# Nanobody substitutions against a Micrococcales cupin protein

The target is an (S)-ureidoglycine aminohydrolase cupin domain-containing protein from Micrococcales.

Target sequence: MSYRLWAREDLRTGIWEVTPGEFKSTRPGYDEICQILSGSGTITEPDGSSFEIGPGTLFVTPAGWEGHWTIRETVRKMWVVKNVPADAEQ

Starting nanobody binder, numbered sequentially along the chain: QVQLQESGGGLVQAGGSLRLSCAGSGRISSRYIMAWFRQAPGKEREFVSSIHLGSGSTVYRDSVKGRFTIARDNAANAVYLQMNSLKPEDTAVYYCAAGRYEFDFDYWGQGTQVTVSS

Structure prediction before any mutation:
Amino acid sequence: MSYRLWAREDLRTGIWEVTPGEFKSTRPGYDEICQILSGSGTITEPDGSSFEIGPGTLFVTPAGWEGHWTIRETVRKMWVVKNVPADAEQ
Amino acid sequence: QVQLQESGGGLVQAGGSLRLSCAGSGRISSRYIMAWFRQAPGKEREFVSSIHLGSGSTVYRDSVKGRFTIARDNAANAVYLQMNSLKPEDTAVYYCAAGRYEFDFDYWGQGTQVTVSS
Repeated sequence: MSYRLWAREDLRTGIWEVTPGEFKSTRPGYDEICQILSGSGTITEPDGSSFEIGPGTLFVTPAGWEGHWTIRETVRKMWVVKNVPADAEQ
Repeated sequence: QVQLQESGGGLVQAGGSLRLSCAGSGRISSRYIMAWFRQAPGKEREFVSSIHLGSGSTVYRDSVKGRFTIARDNAANAVYLQMNSLKPEDTAVYYCAAGRYEFDFDYWGQGTQVTVSS
């Protein structure tokens, strides 16, 4: 569930919430800054590396990023998204 | 100004199939994601499936994987949701959405009713 708080043409921010489960996530043509507000889980990247997420975890998923999310406790996340520079917006 | 129009909803017996269509008017960039959501009576609207128009990359809600297939037709500015092995639990109003970012959509259709009888 996503709830937008503020938006401009190329930049937005909001809150996102997801219950336990697994899913793939991608960032086609935009960067995302994420801070976990509550919950727990693990993010696994294509090279096999992983990191835990929990309250206060701050990370960036740049354009082109892919990751697999394993959510153990319902996650609330603050997010900020920004489009890549103008040569990508034709 | 993108306008989305869903079609293909209706009444079907459990185990049956339906194909939903969502046609867009106006400019829809290949950088956009198009998605299906659904809302059953008394429930919150929930994500069903999405497709990135440029890459063709798809995402599915776990409960529909293997039963539903999303597809794009960029020339027609449209996406389709093929729904097989329908269950009464799939009964809902299905909404088409479009936007630049995963799970944050700017444009929404009016919805099409899908009713699966037992």

Every structure and binding effect described here is computed, not measured.

## Phe103 to Ser

Problem: What does changing the binder's CDR3 residue Phe103 to Ser do to binding?

Solution: Predicted binding becomes much stronger. Phenylalanine offers only a backbone hydrogen bond to target Ser2. Serine lies against target Trp16 and Trp79 and hydrogen-bonds to Glu32 and Lys77, suggesting a tight, partly polar site. Binder framework residues Glu44, Phe47 and Arg61 also gain contacts. This candidate becomes the parent sequence, on which further substitutions are made.

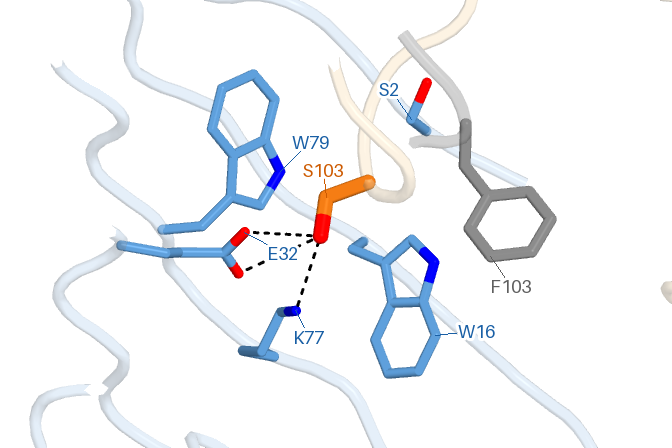
Phe103 to Ser, with the old side chain gray, the new one orange, and target Ser2, Trp16, Glu32, Lys77 and Trp79 blue. Only one of the repeated predictions is pictured each time, with dashes for its possible hydrogen bonds; the discussion ignores those that don't recur across predictions.

## Val59 to Tyr

Problem: How does Val59 to Tyr, in CDR2, affect recognition of the target?

Solution: Predicted recognition improves. Valine touches only target Lys24; the longer tyrosine also reaches Thr26 and Glu66, hydrogen-bonding to the latter. That apparently outweighs a hydrogen bond lost between binder Glu102 and target Thr26. Tyr59 joins the parent sequence.

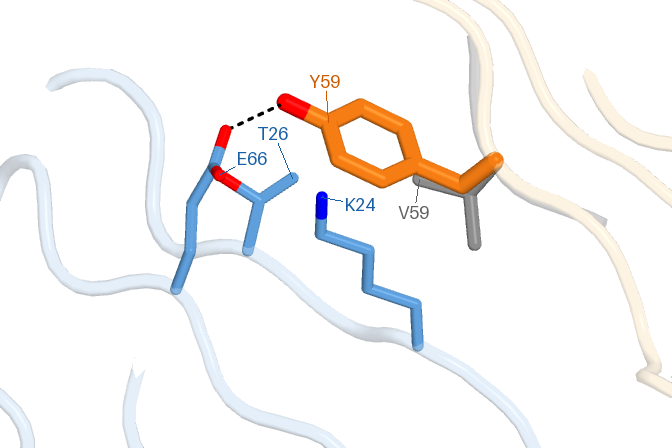
Val59 to Tyr beside target Lys24, Thr26 and Glu66.

## Tyr59 to Met

Problem: Should we prioritize Tyr59 to Met?

Solution: No, predicted binding falls sharply. Methionine lies along target Lys24, Ser25 and Thr26 but has no hydroxyl for Glu66, and several binder framework contacts disappear. Length alone seems insufficient, and Tyr59 stays.

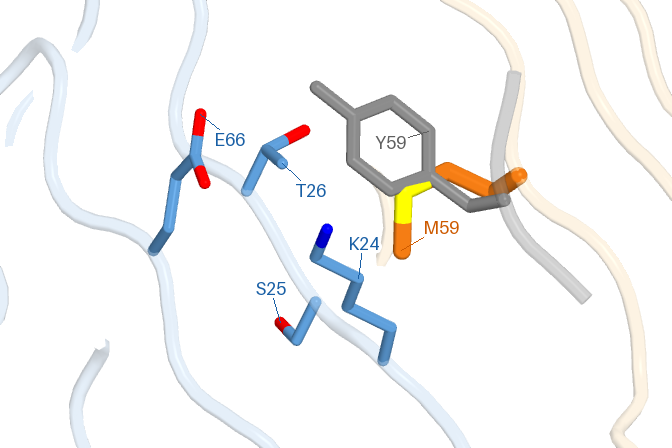
Tyr59 to Met beside target Lys24, Ser25, Thr26 and Glu66.

## Thr58 to Ser

Problem: Following Thr58 to Ser, in CDR2, how does the candidate compare with the parent sequence?

Solution: It is predicted to bind comparably. Neither residue holds a steady target contact, so the lost methyl group probably matters little. Thr58 stays.

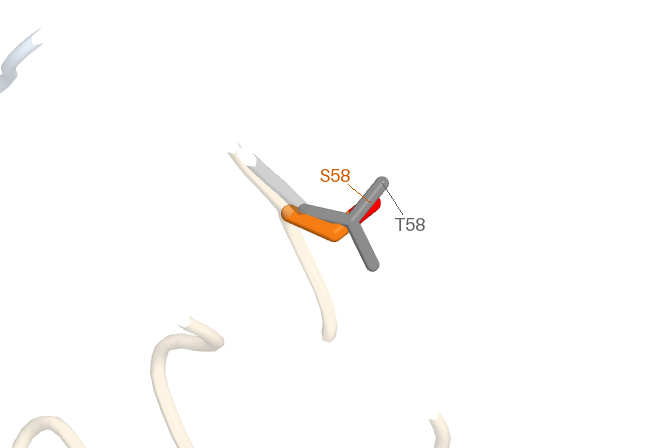
Thr58 to Ser, with no target residue near enough to draw.

## Tyr101 to Phe and Ser103 to Glu

Problem: What consequence do Tyr101 to Phe and Ser103 to Glu, both in CDR3, have together?

Solution: Predicted binding becomes much weaker. Phenylalanine keeps tyrosine's packing against target Arg12, Tyr30, Val81 and Asn83 but loses the hydrogen bond to Asn83. Glutamate gains salt bridges to target Arg27 and Lys77, yet crowds the like-charged Glu32. Either substitution could be responsible, and neither is kept.

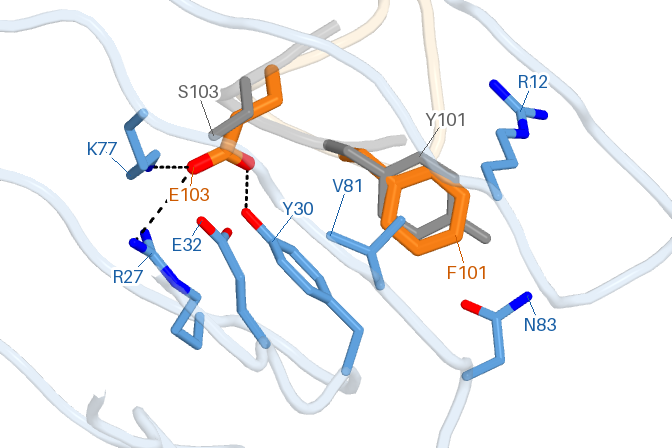
Tyr101 to Phe and Ser103 to Glu among target Arg12, Arg27, Tyr30, Glu32, Lys77, Val81 and Asn83.

## Ser30 to Asp

Problem: Does Ser30 to Asp, in CDR1, alter recognition?

Solution: Predicted recognition looks essentially the same. Neither side chain consistently touches the target, so the new charge presumably has no partner. Ser30 stays.

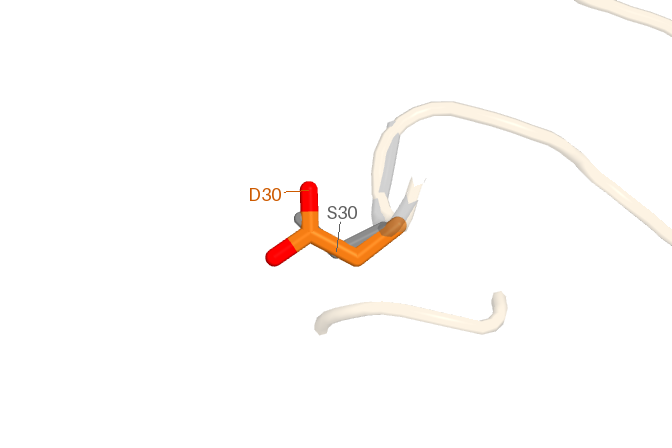
Ser30 to Asp, with no target residue within drawing range.

## Asp106 to Tyr

Problem: Is Asp106 to Tyr, in CDR3, worth prioritizing?

Solution: No, predicted binding drops steeply. Aspartate forms salt bridges with target Arg4 and Arg12, which neutral tyrosine cannot replace. The candidate has no reliable modelled placement, so this explanation rests on the parent's contacts. Asp106 stays.

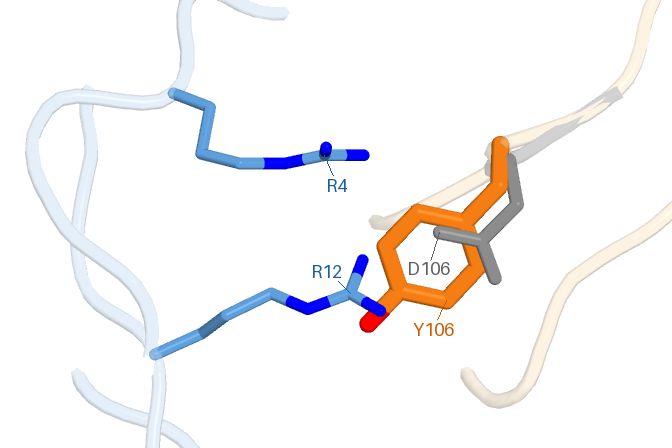
Asp106 to Tyr, overlaid on the parent's pose, near target Arg4 and Arg12.

## Glu102 to Arg

Problem: With Glu102 to Arg, in CDR3, how does the candidate compare?

Solution: It is predicted to bind far worse, and its position on the target is uncertain. Glutamate rests against target Ser25 and Thr26, hydrogen-bonds to Thr26's backbone and pairs with Arg27, while its own backbone bonds to target Tyr30. Reversing the charge plausibly turns attraction into repulsion. Glu102 stays.

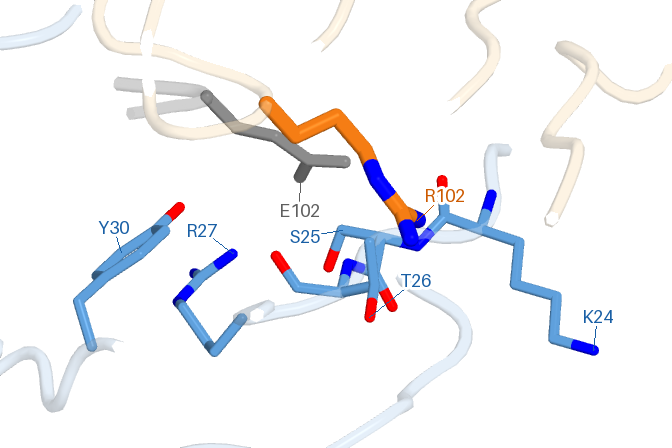
Glu102 to Arg, overlaid on the parent's pose, near target Ser25, Thr26, Arg27 and Tyr30.

## Glu102 to Phe

Problem: What does Glu102 to Phe do to binding?

Solution: Predicted binding becomes much weaker, with no dependable docking arrangement. Phenylalanine is uncharged, so repulsion cannot be the whole story; losing the salt bridge to target Arg27 may be enough. The parent sequence stands.

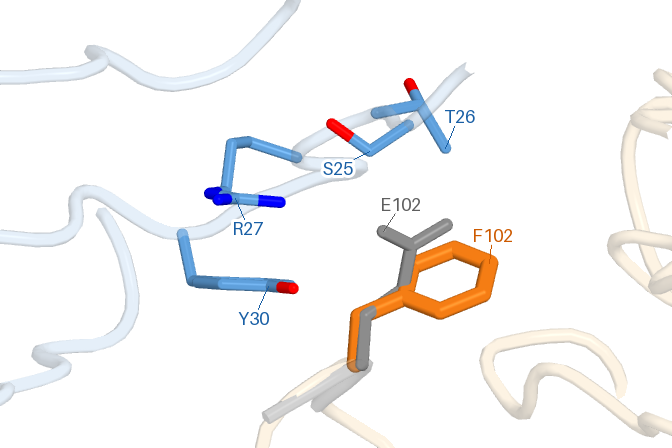
Glu102 to Phe, overlaid on the parent's pose, near target Ser25, Thr26, Arg27 and Tyr30.

## Ser103 to Asp

Problem: How is recognition affected by Ser103 to Asp?

Solution: Predicted recognition suffers badly. Aspartate still touches target Trp16 and Trp79 and forms a salt bridge with Lys77, but it puts negative charge beside Glu32. Serine's hydroxyl can both donate and accept hydrogen bonds, which likely suits these oppositely charged neighbours better. Ser103 stays.

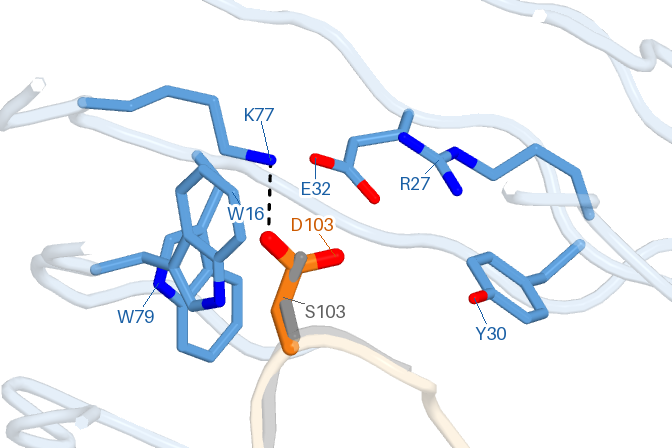
Ser103 to Asp among target Trp16, Glu32, Lys77 and Trp79.

## Ser103 to Thr

Problem: Should Ser103 to Thr be a priority?

Solution: No, predicted binding falls greatly. Threonine keeps a hydroxyl, yet loses target Trp16 and both hydrogen bonds to Glu32 and Lys77. It retains Trp79 and, like phenylalanine, bonds through its backbone to target Ser2. Even one extra methyl group seems too much here, so serine remains.

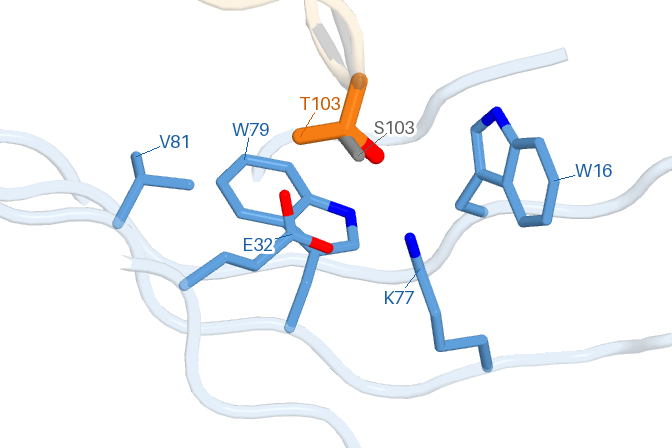
Ser103 to Thr among target Trp16, Glu32, Lys77 and Trp79.

## Glu102 to Val

Problem: After Glu102 to Val, how does the candidate measure up to the parent sequence?

Solution: It is predicted to bind far worse and cannot be placed with confidence. Valine is small, so excess bulk is an unlikely cause. What it shares with arginine and phenylalanine is the absence of a carboxylate for target Arg27 and Thr26. Glu102 is retained.

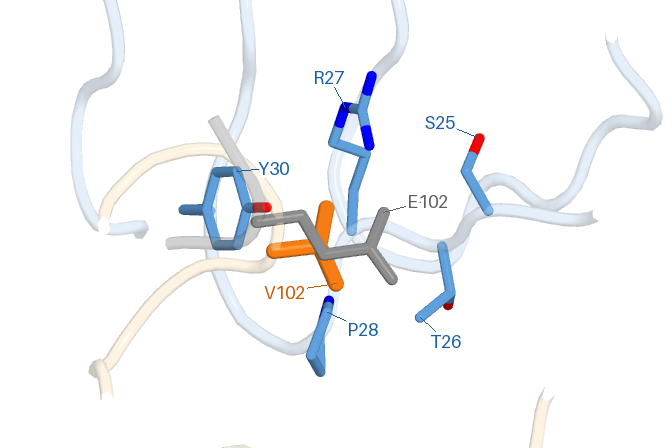
Glu102 to Val, overlaid on the parent's pose, near target Ser25, Thr26, Arg27 and Tyr30.

## Arg100 to Asp

Problem: What follows for binding from Arg100 to Asp, in CDR3?

Solution: Predicted binding becomes much weaker, and the complex is poorly defined. Arginine hydrogen-bonds to the backbone of target Pro28 and Gly29. Backbone carbonyls need a donor, a role that short, negative aspartate is unlikely to fill. Arg100 stays.

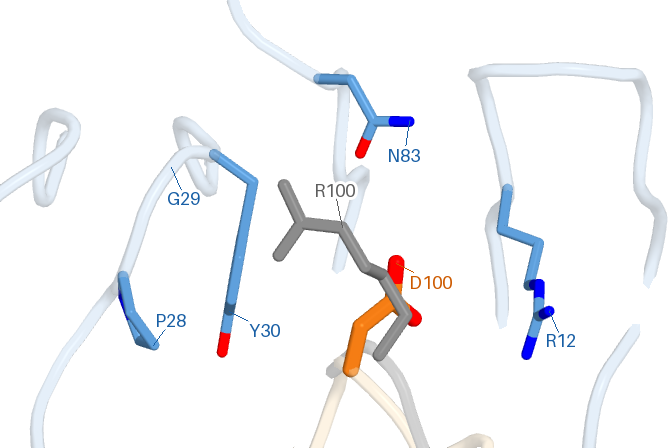
Arg100 to Asp, overlaid on the parent's pose, near target Pro28, Gly29 and Tyr30.

## Arg100 to Tyr

Problem: What effect does Arg100 to Tyr have on recognition?

Solution: Predicted recognition suffers greatly. Tyrosine merely grazes target Tyr30 and Glu89, leaving arginine's bonds to the Pro28 and Gly29 loop unreplaced. Binder Tyr59 also loses target Glu66, and new bonds to target Thr26 apparently do not compensate. The substitution is dropped.

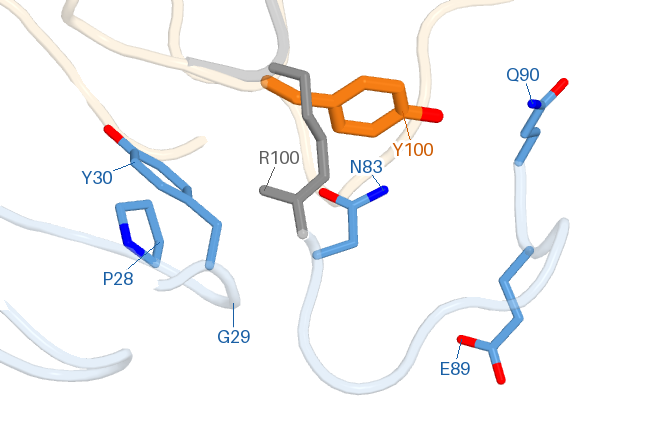
Arg100 to Tyr beside target Pro28, Gly29, Tyr30 and Glu89.

## Arg31 to Lys and Ile33 to Leu

Problem: Should we prioritize Arg31 to Lys with Ile33 to Leu, both in CDR1?

Solution: Yes, predicted binding rises. Arginine only brushes target Asp87, and lysine has no lasting contact. Leucine keeps isoleucine's packing against target Pro28 and adds Thr26, while binder Tyr60 gains a backbone-to-backbone hydrogen bond with target Lys24. Snugger packing may help, but neither substitution is tested alone. Both enter the parent sequence.

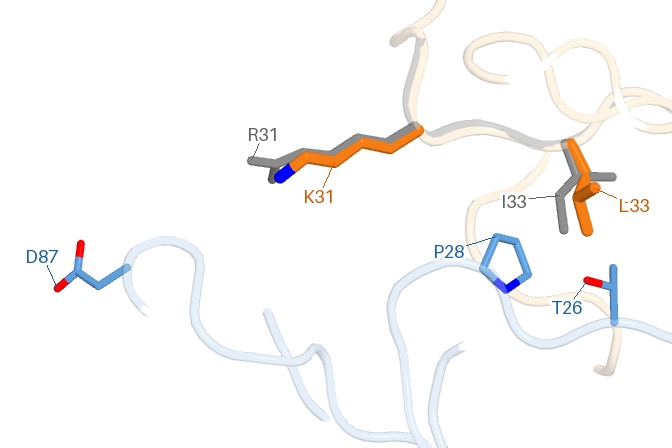
Arg31 to Lys and Ile33 to Leu near target Thr26, Pro28 and Asp87.

## Tyr101 to Pro

Problem: Following Tyr101 to Pro, how does the candidate compare?

Solution: It is predicted to bind far worse, without a trustworthy pose. Proline lacks the aromatic ring that spans target Arg12, Tyr30, Val81 and Asn83, and the hydroxyl that bonds to Asn83. It may also distort CDR3. Tyr101 stays.

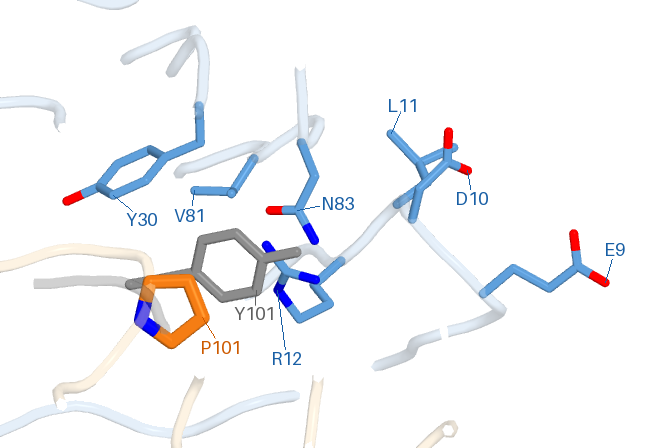
Tyr101 to Pro, overlaid on the parent's pose, near target Arg12, Tyr30, Val81 and Asn83.

## Arg100 to His

Problem: What consequence does Arg100 to His have for binding?

Solution: Predicted binding becomes much weaker. Histidine makes only glancing contact with target Tyr30, missing the Pro28 and Gly29 backbone, and binder Leu33 loses its packing. Like tyrosine, it can donate a hydrogen bond but seemingly lacks arginine's flexible reach. Arg100 remains.

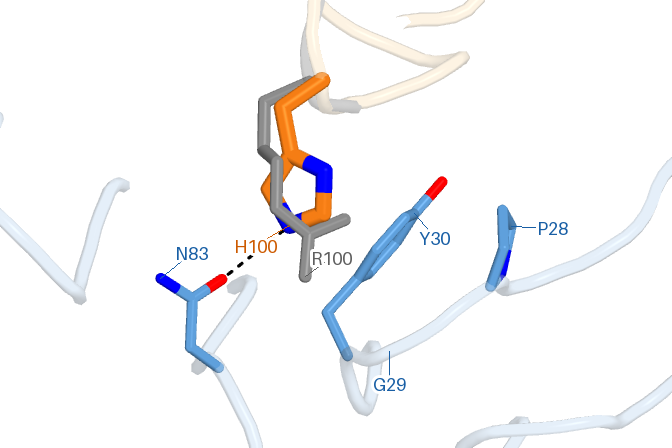
Arg100 to His beside target Pro28, Gly29, Tyr30 and Asn83.

## What this target wants from a binder

The best design combines Phe103 to Ser, Val59 to Tyr, Arg31 to Lys and Ile33 to Leu. It is predicted to bind far better than the start, with a confidently modelled interface.

Final sequence: QVQLQESGGGLVQAGGSLRLSCAGSGRISSKYLMAWFRQAPGKEREFVSSIHLGSGSTYYRDSVKGRFTIARDNAANAVYLQMNSLKPEDTAVYYCAAGRYESDFDYWGQGTQVTVSS

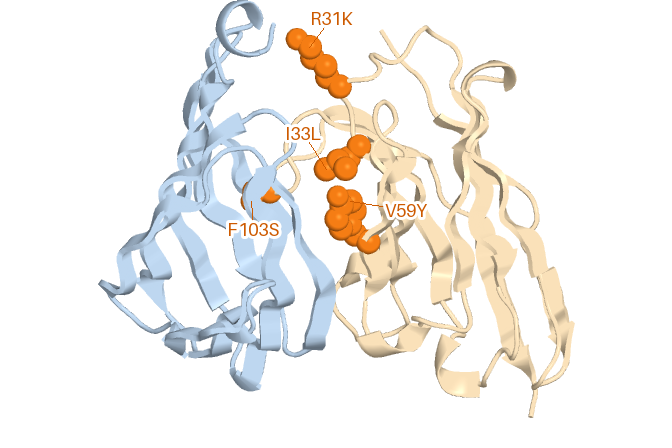
The final complex, with the target pale blue, the binder pale orange and the substituted side chains as orange spheres.

The predictions favor an interface centred on the binder's CDR3. Position 100 wants arginine's long donor for the target's Pro28 and Gly29 backbone, and 101 a tyrosine against target Tyr30 and Asn83. Position 103 wants a small serine between target Glu32 and Lys77. Acids suit the target's arginines: binder Glu102 pairs with Arg27, while binder Asp106 and the unvaried Asp104 pair with Arg4 and Arg12.

Outside CDR3, the models favor binder Tyr59 reaching target Glu66, and Leu33, tested only with Lys31, against target Thr26 and Pro28. Binder framework residues 60 to 62 add hydrogen bonds along the target's Pro20 to Lys24 stretch. The modest changes at binder positions 30 and 58 make little predicted difference.

The predictions argue against removing the acids at 102 or 106, replacing Arg100, putting proline at 101 or methionine at 59, and placing anything larger or acidic at 103, even when it gains a salt bridge.